# Refining a nanobody against a bacterial Dabb family protein

The target is a bacterial Dabb family protein: MIQHIVLFRVKDGTPRELQQKACDRLEGLAGKIPGVRSLKAGLDIGVSGNFDFGLVAELDDQAALDRFSTDAGHLDVAYWILEFREEIAILDIAR

The starting nanobody, numbered sequentially along its chain, is: QVQLQESGGGLVQAGGSLRLSCAASGRTFGISDMAWFRQTPGKEREFVAAINWSTDITLYADSVKGRLTISRGNAKNTVSLQMNVLKPDDTAVYYCAASDERNGILRLYWGQGTQVTVSS

Structure prediction before any mutation:
């Protein structure tokens, strides 16, 4: 099993409502992609210097990670996030 | 430190075609994907098309499916947008965007844009 962790930093002035919508759309992918066991996303509590929001997905294996990474529904959300995102950081943990 | 330069914009009659190109230069560590966005005055920048650099999987906005084609260009770190059957509604500044990955961090870069004008 792989824990897939993504942290997002957005442009200054990006509304919190838009960031929450991004979290909601990311969580909406759960159950739609084979091998994605769970996906949770949420806003940072507001600590200065932290990323702005993030997700944790639990994936069956590398094949599930590859399916998630190339899924059209996921890519729709990801390219929409590009409109206000500046950086992301990715970490994949084997469990 | 990644610089993107668009080219190929111009004036074209409705129903015509244009081919946009974008080259990434400067210090790149690993381009992960490249994309095209467009913007008309007074509106937010909207997604047009994207290509994943490792898989060549493409994604298109519904408004451009079947008319616009994103592909890798012939030169290193270059992307093209073939634009066919152009409509006046396609008039916009077209921006190239790229994600460059270093040490697990992906940073987004934007070009300065190229104007496409479609006359009726």
């Amino acid at each position: 099993m792989i824990q897939h962790i993504v942290l997002f930093r957005v442009k200054d002035g990006t509304p919190r409502e838009l960031q929450q919508k991004a979290c909601d759309r990311l969580e909406g992918l759960a159950g739609k992609i084979p091998g994605v066991r769970s996906l949770k996303a949420g806003l940072d509590i507001g600590v200065s210097g932290n990323f702005d929001f993030g997700l944790v997905a639990e994936l069956d294996d590398q094949a599930a990670l590859d399916r998630f990474s190339t899924d059209a529904g996921h890519l729709d959300v990801a390219y929409w996030i590009l409109e206000f995102r500046e950086e992301i950081a990715i970490l994949d943990i084997a469990r | 430190q990644v610089q993107l330069q668009e080219s190929g914009g111009g004036l074209v009659q409705a129903g015509g075609s244009l081919r946009l190109s974008c080259a990434a230069s400067g210090r790149t560590f690993g381009i992960s994907d490249m994309a095209w966005f467009r913007q008309t005055p007074g509106k937010e920048r909207e997604f047009v098309a994207a290509i994943n650099w490792s898989t060549d999987i493409t994604l298109y906005a519904d408004s451009v499916k079947g008319r616009l084609t994103i592909s890798r260009g012939n030169a290193k770190n270059t992307v093209s947008l073939q634009m066919n059957v152009l409509k006046p509604d396609d008039t916009a500044v077209y921006y190239c965007a790229a994600s460059d990955e270093r040490n697990g961090i992906l940073r987004l870069y934007w070009g300065q844009g190229t104007q496409v004008t479609v006359s009726s």

All structures and binding outcomes here come from computation, not measurement.

## Step 1: L108V

When L108V is introduced, the predicted complex with the target is far weaker. In the starting design, Leu108 of the binder's CDR3 rests against target Leu82 and forms a backbone hydrogen bond with target Glu86. With valine, no reliable binding position emerges. The shorter side chain may give up hydrophobic contact while offering nothing in return.

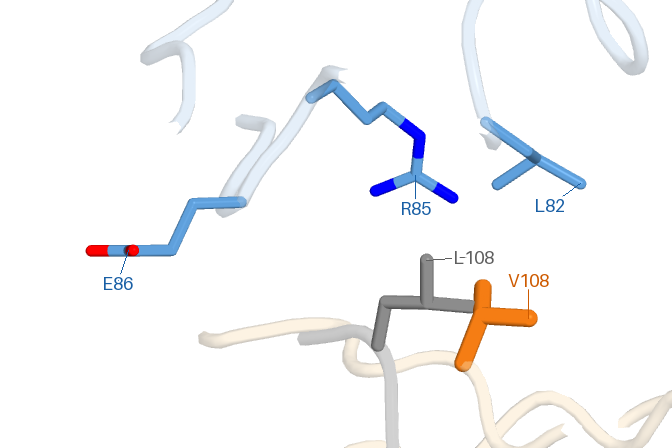
L108V beside target Leu82, Arg85 and Glu86, with the old side chain gray, the new one orange and target residues blue. The close-ups each come from a single predicted structure, whose polar contacts are dashed; the text goes by what most predictions agree on, which may be fewer bonds.

## Step 2: S99T

S99T, when placed in the running best, shifts predicted binding very unfavorably. Ser99 in CDR3 hydrogen-bonds to Arg85, in a target loop. Threonine keeps a hydroxyl, yet the variant cannot be placed with confidence, so its extra methyl may be awkward to accommodate.

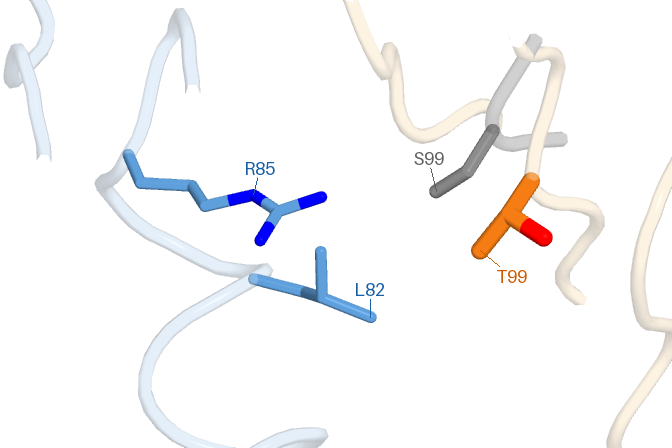
S99T beside target Leu82 and Arg85.

## Step 3: S99A

When S99A is introduced into the running best, modelled binding declines sharply. Alanine is small like serine but lacks the hydroxyl that can bond to target Arg85. The resulting complex is uncertain, suggesting that small size alone is insufficient here.

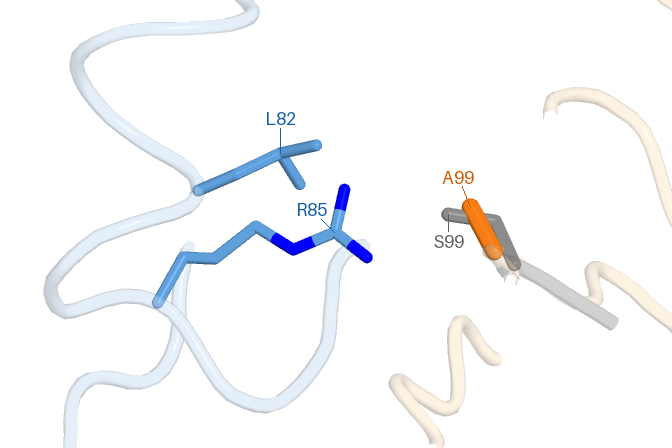
S99A overlaid on the earlier design's pose, with target Leu82 and Arg85.

## Step 4: A50S

The binder with A50S is predicted to underperform the running best by a wide margin. Ala50 in CDR2 touches Tyr79 on a target helix, and the serine variant has no dependable fit. A hydroxyl beside that aromatic ring may have to shed water without finding a new partner.

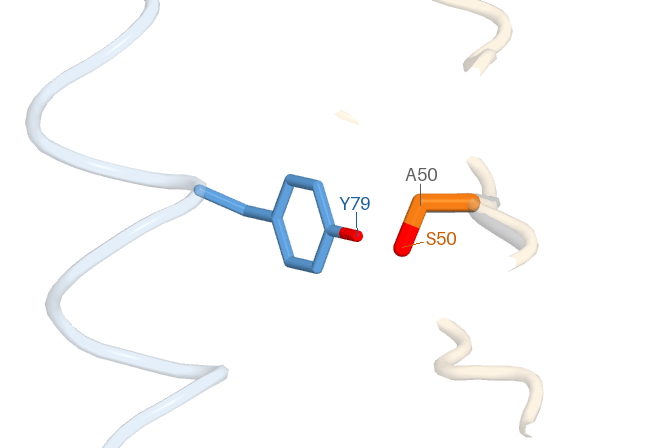
A50S overlaid on the earlier design's pose, with target Tyr79.

## Step 5: R107I

Carrying R107I, the modelled complex appears far less stable than the running best. Arg107 in CDR3 lies against Glu87 on a target strand and forms a salt bridge with it. Isoleucine has neither the charge nor the reach, which may explain why no convincing complex is found.

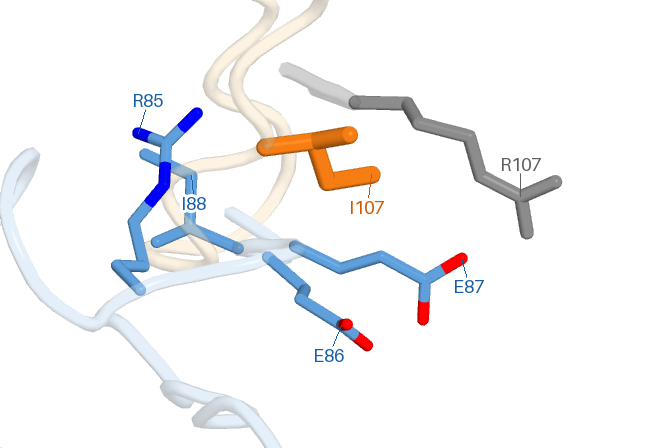
R107I overlaid on the earlier design's pose, with target Arg85, Glu86, Glu87 and Ile88.

## Step 6: L108I

L108I is expected to weaken binding greatly. Isoleucine matches leucine in size but branches nearer the backbone, and the binder's placement becomes unreliable. Hydrophobic volume alone therefore seems insufficient to preserve the fit against target Leu82.

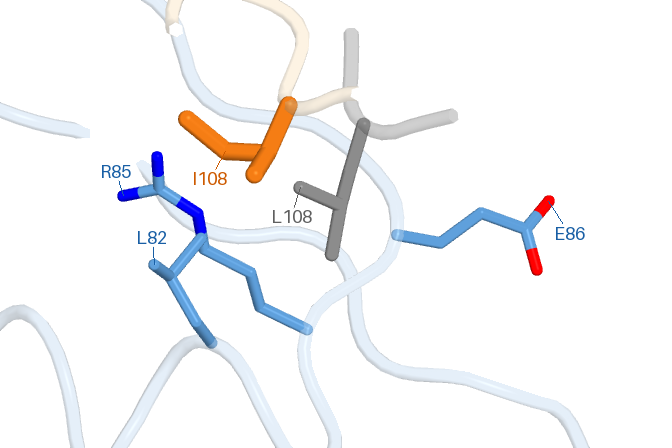
L108I beside target Leu82, Arg85 and Glu86.

## Step 7: R107N

When R107N is introduced, the computed complex is much weaker. Asparagine is polar, but it is short and neutral and cannot form the salt bridge to target Glu87. As with isoleucine, no clear binding mode results, pointing to a need for arginine's charge, length or both.

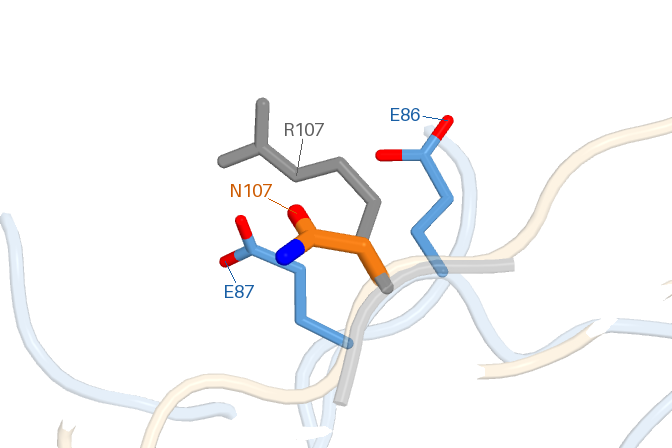
R107N overlaid on the earlier design's pose, with target Glu86 and Glu87.

## Step 8: L108T

L108T, when placed in the running best, brings a large favorable shift in predicted binding. Thr108 retains the contact with target Leu82 and the backbone bond to Glu86, while adding hydrogen bonds to both the backbone and side chain of target Arg85. Elsewhere, binder Ala35, Arg45 and Ile105 gain contacts with target Tyr79, Glu83 and Ala89, respectively.

Threonine has nearly the shape of valine, with a hydroxyl replacing one methyl. Their opposite outcomes suggest that the hydroxyl supplies the gain, suiting a spot where a hydrophobic helix residue meets a polar loop. L108T is carried forward into the running best.

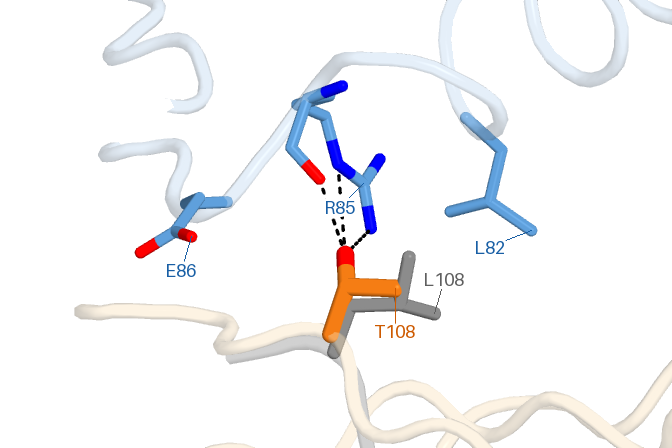
L108T beside target Leu82, Arg85 and Glu86.

## Step 9: D100R

When D100R is introduced into the running best, predicted binding declines steeply. Neither aspartate nor arginine at this CDR3 position touches the target consistently. However, binder Asp33 and Ala35 lose their contacts with target Tyr79, including Asp33's hydrogen bond, while binder Phe37 comes against that ring. The charge reversal may act indirectly by rearranging the binder's loops.

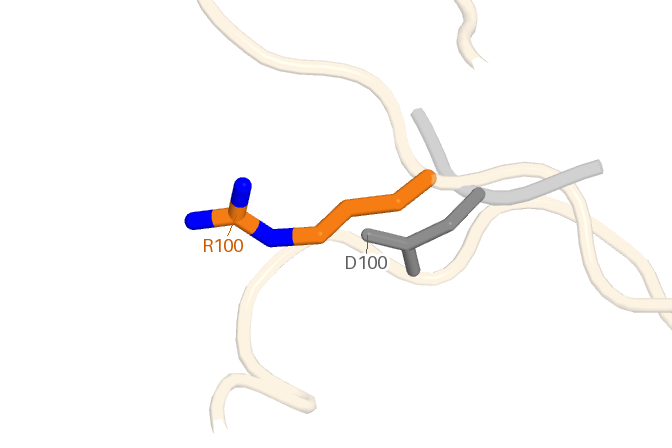
D100R, with no target residue near enough to be drawn.

## Step 10: L106F

The binder with L106F is predicted to outbind the running best. Leu106 in CDR3 contacts target Ile88 and shares a backbone hydrogen bond with it. Phenylalanine keeps both interactions and also reaches target Ile90. Alternate residues of a strand face the same way, so these isoleucines plausibly form one hydrophobic patch that the larger ring covers better. L106F joins L108T in the running best.

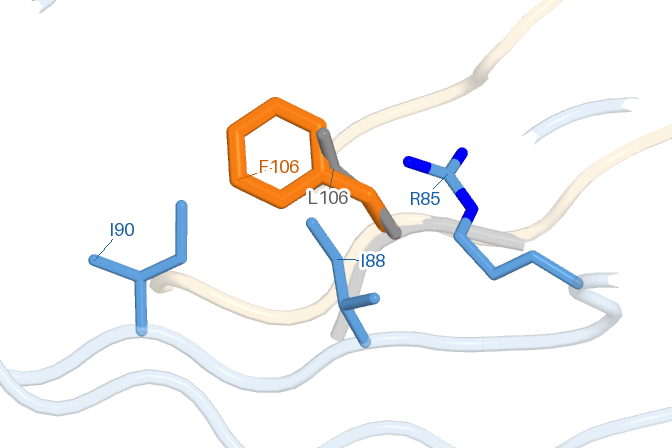
L106F beside target Arg85, Ile88 and Ile90.

## Step 11: F106G

Carrying F106G, the computed complex appears much less stable than the running best. Glycine removes the ring that covers target Ile88 and Ile90, and the binder has no well-defined placement. Added flexibility may also make backbone pairing with the target strand more costly.

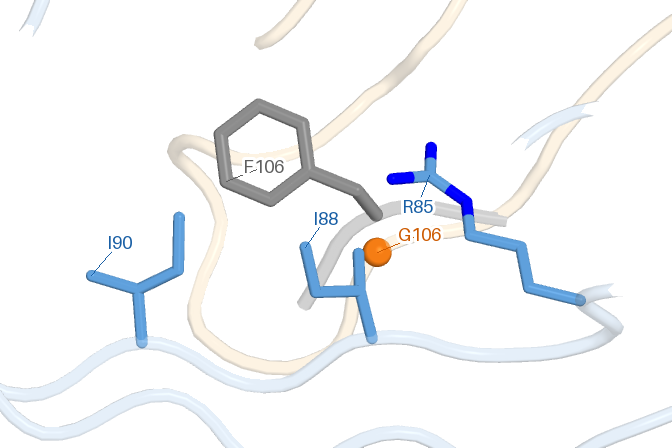
F106G beside target Arg85, Ile88 and Ile90.

## Step 12: T108A

T108A is expected to weaken binding severely. In the running best, Thr108 nestles against target Leu82 and Glu86 and hydrogen-bonds to Arg85. Alanine discards the hydroxyl and some packing surface together. No trustworthy complex is obtained, and either loss could contribute.

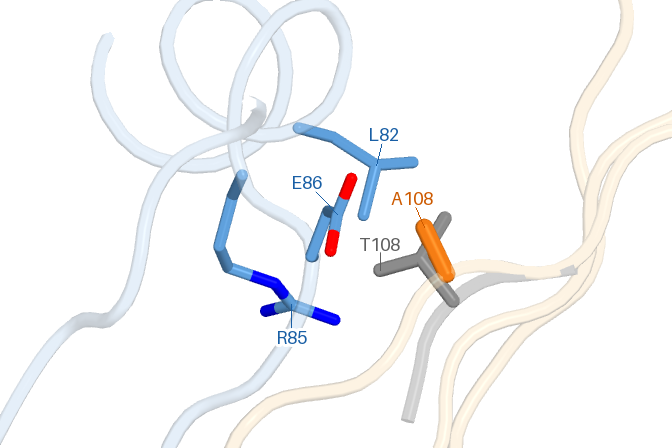
T108A overlaid on the earlier design's pose, with target Leu82, Arg85 and Glu86.

## Step 13: D100R

When D100R is introduced, now alongside Phe106, the predicted complex is weaker. Position 100 again makes no lasting target contact. This time binder Arg45 loses its salt bridge to target Glu83, and Thr108 loses its packing against target Glu86. The penalty is smaller than in step 9, but it again seems indirect.

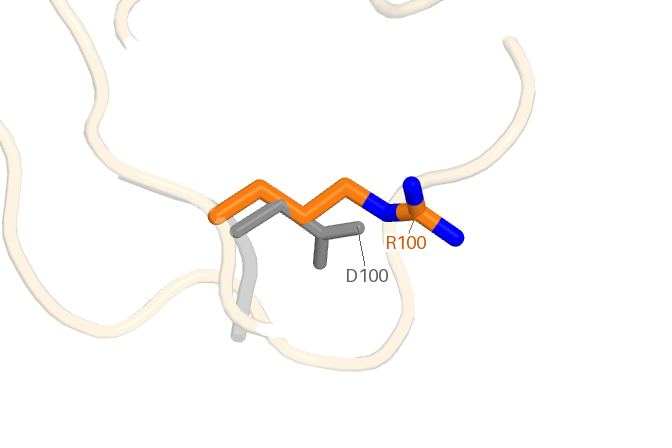
D100R in close-up, with no target residue within drawing range.

## Step 14: T108S

T108S, when placed in the running best, produces a large unfavorable shift in modelled binding. Serine keeps a hydroxyl that could bond to target Arg85, yet its complex is poorly defined. Threonine's methyl may be needed to pack near target Leu82 or to orient the hydroxyl. Taken with valine, this result suggests that both branches of threonine matter.

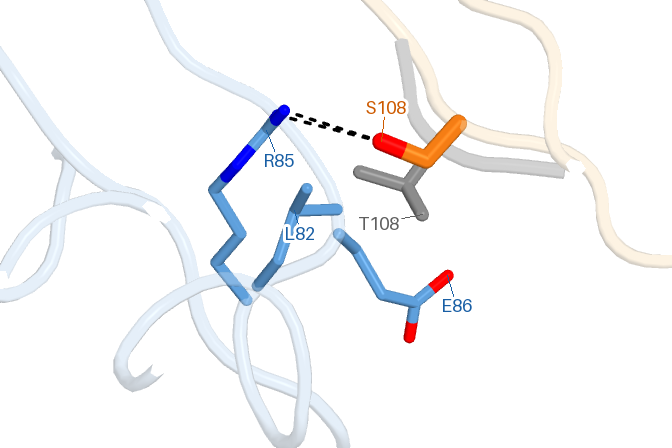
T108S beside target Leu82, Arg85 and Glu86.

## Step 15: I57H

The binder with I57H is predicted to underperform the running best. Ile57 in CDR2 sits against target Thr70, whereas histidine only grazes Thr70 and Leu75. Binder Thr108 also loses its hydrogen bond to the backbone of target Arg85. The flat, more polar ring probably fits this helical surface less snugly than isoleucine.

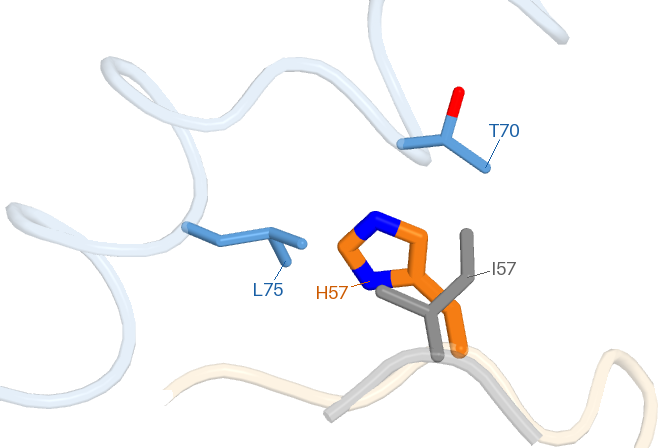
I57H beside target Thr70 and Leu75.

## Step 16: D33S

Carrying D33S, the modelled complex appears far less stable than the running best. Asp33 in CDR1 both touches target Tyr79 and hydrogen-bonds to it. A carboxylate is a good acceptor for a tyrosine hydroxyl, and the shorter, neutral serine may fail to replace it. The variant's placement is too uncertain to confirm this.

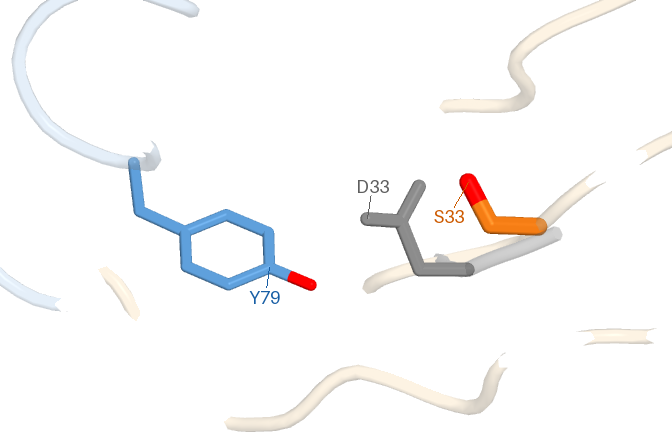
D33S beside target Tyr79.

## Step 17: S99T

S99T, now tested with Phe106 and Thr108 present, is expected to weaken binding. Thr99 keeps the hydrogen bond to target Arg85, and the decline is milder than in step 2. However, binder Ile105 loses contact with target Glu87, while Thr108 loses its bond to the target Arg85 backbone and its packing against Glu86. The added methyl may nudge CDR3 out of its closest fit.

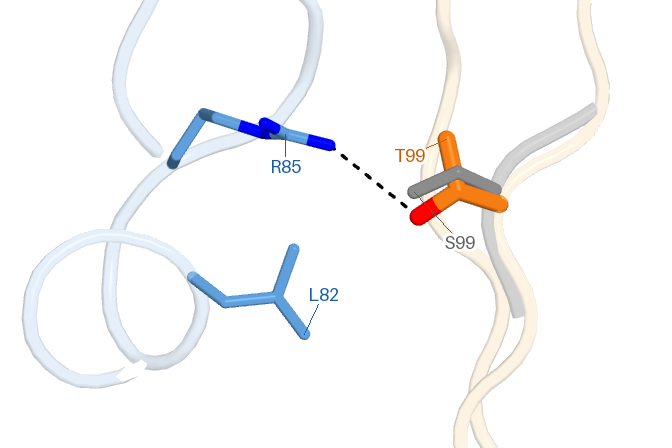
S99T with target Leu82 and Arg85 shown.

## The final design and what the target wants

The overall best design carries L106F and L108T. It is predicted to bind far better than the starting nanobody, with a confidently modelled interface.

Its sequence is: QVQLQESGGGLVQAGGSLRLSCAASGRTFGISDMAWFRQTPGKEREFVAAINWSTDITLYADSVKGRLTISRGNAKNTVSLQMNVLKPDDTAVYYCAASDERNGIFRTYWGQGTQVTVSS

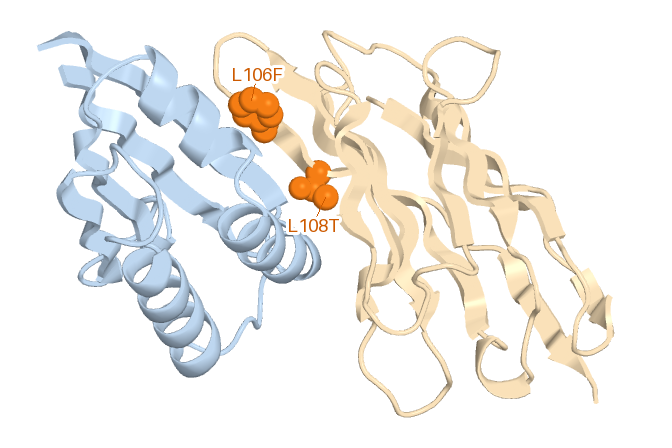
The whole final complex, with the target pale blue, the binder pale orange and the side chains changed by L106F and L108T as orange spheres.

The predictions favor a CDR3 that runs along the target strand, with binder Gly104, Phe106 and Thr108 making backbone hydrogen bonds to target Ile90, Ile88 and Glu86, respectively. On this scaffold they favor a large hydrophobic ring at 106 to cover the two isoleucines, and a long, positive side chain at 107 to meet target Glu87. Around target Arg85, they favor serine at 99 and threonine at 108, the latter combining hydrogen bonding with packing against target Leu82.

On the helical surface, target Tyr79 is enclosed by binder Ala35, Phe47, Ala50 and Leu59, with Asp33 as its hydrogen-bond partner. Aspartate at 33, small nonpolar alanine at 50 and isoleucine at 57 each fare better than the one alternative tested. Framework Phe37, Arg45 and Trp110 contact target Glu83, although no mutation probes their importance.

The predictions argue against stripping the side chain from binder position 106, shortening and neutralizing 107 or 33, adding polarity at 50 or 57, and reversing the charge at 100, even though it has no consistent target contact. At 99 and 108, even seemingly conservative replacements are disfavored.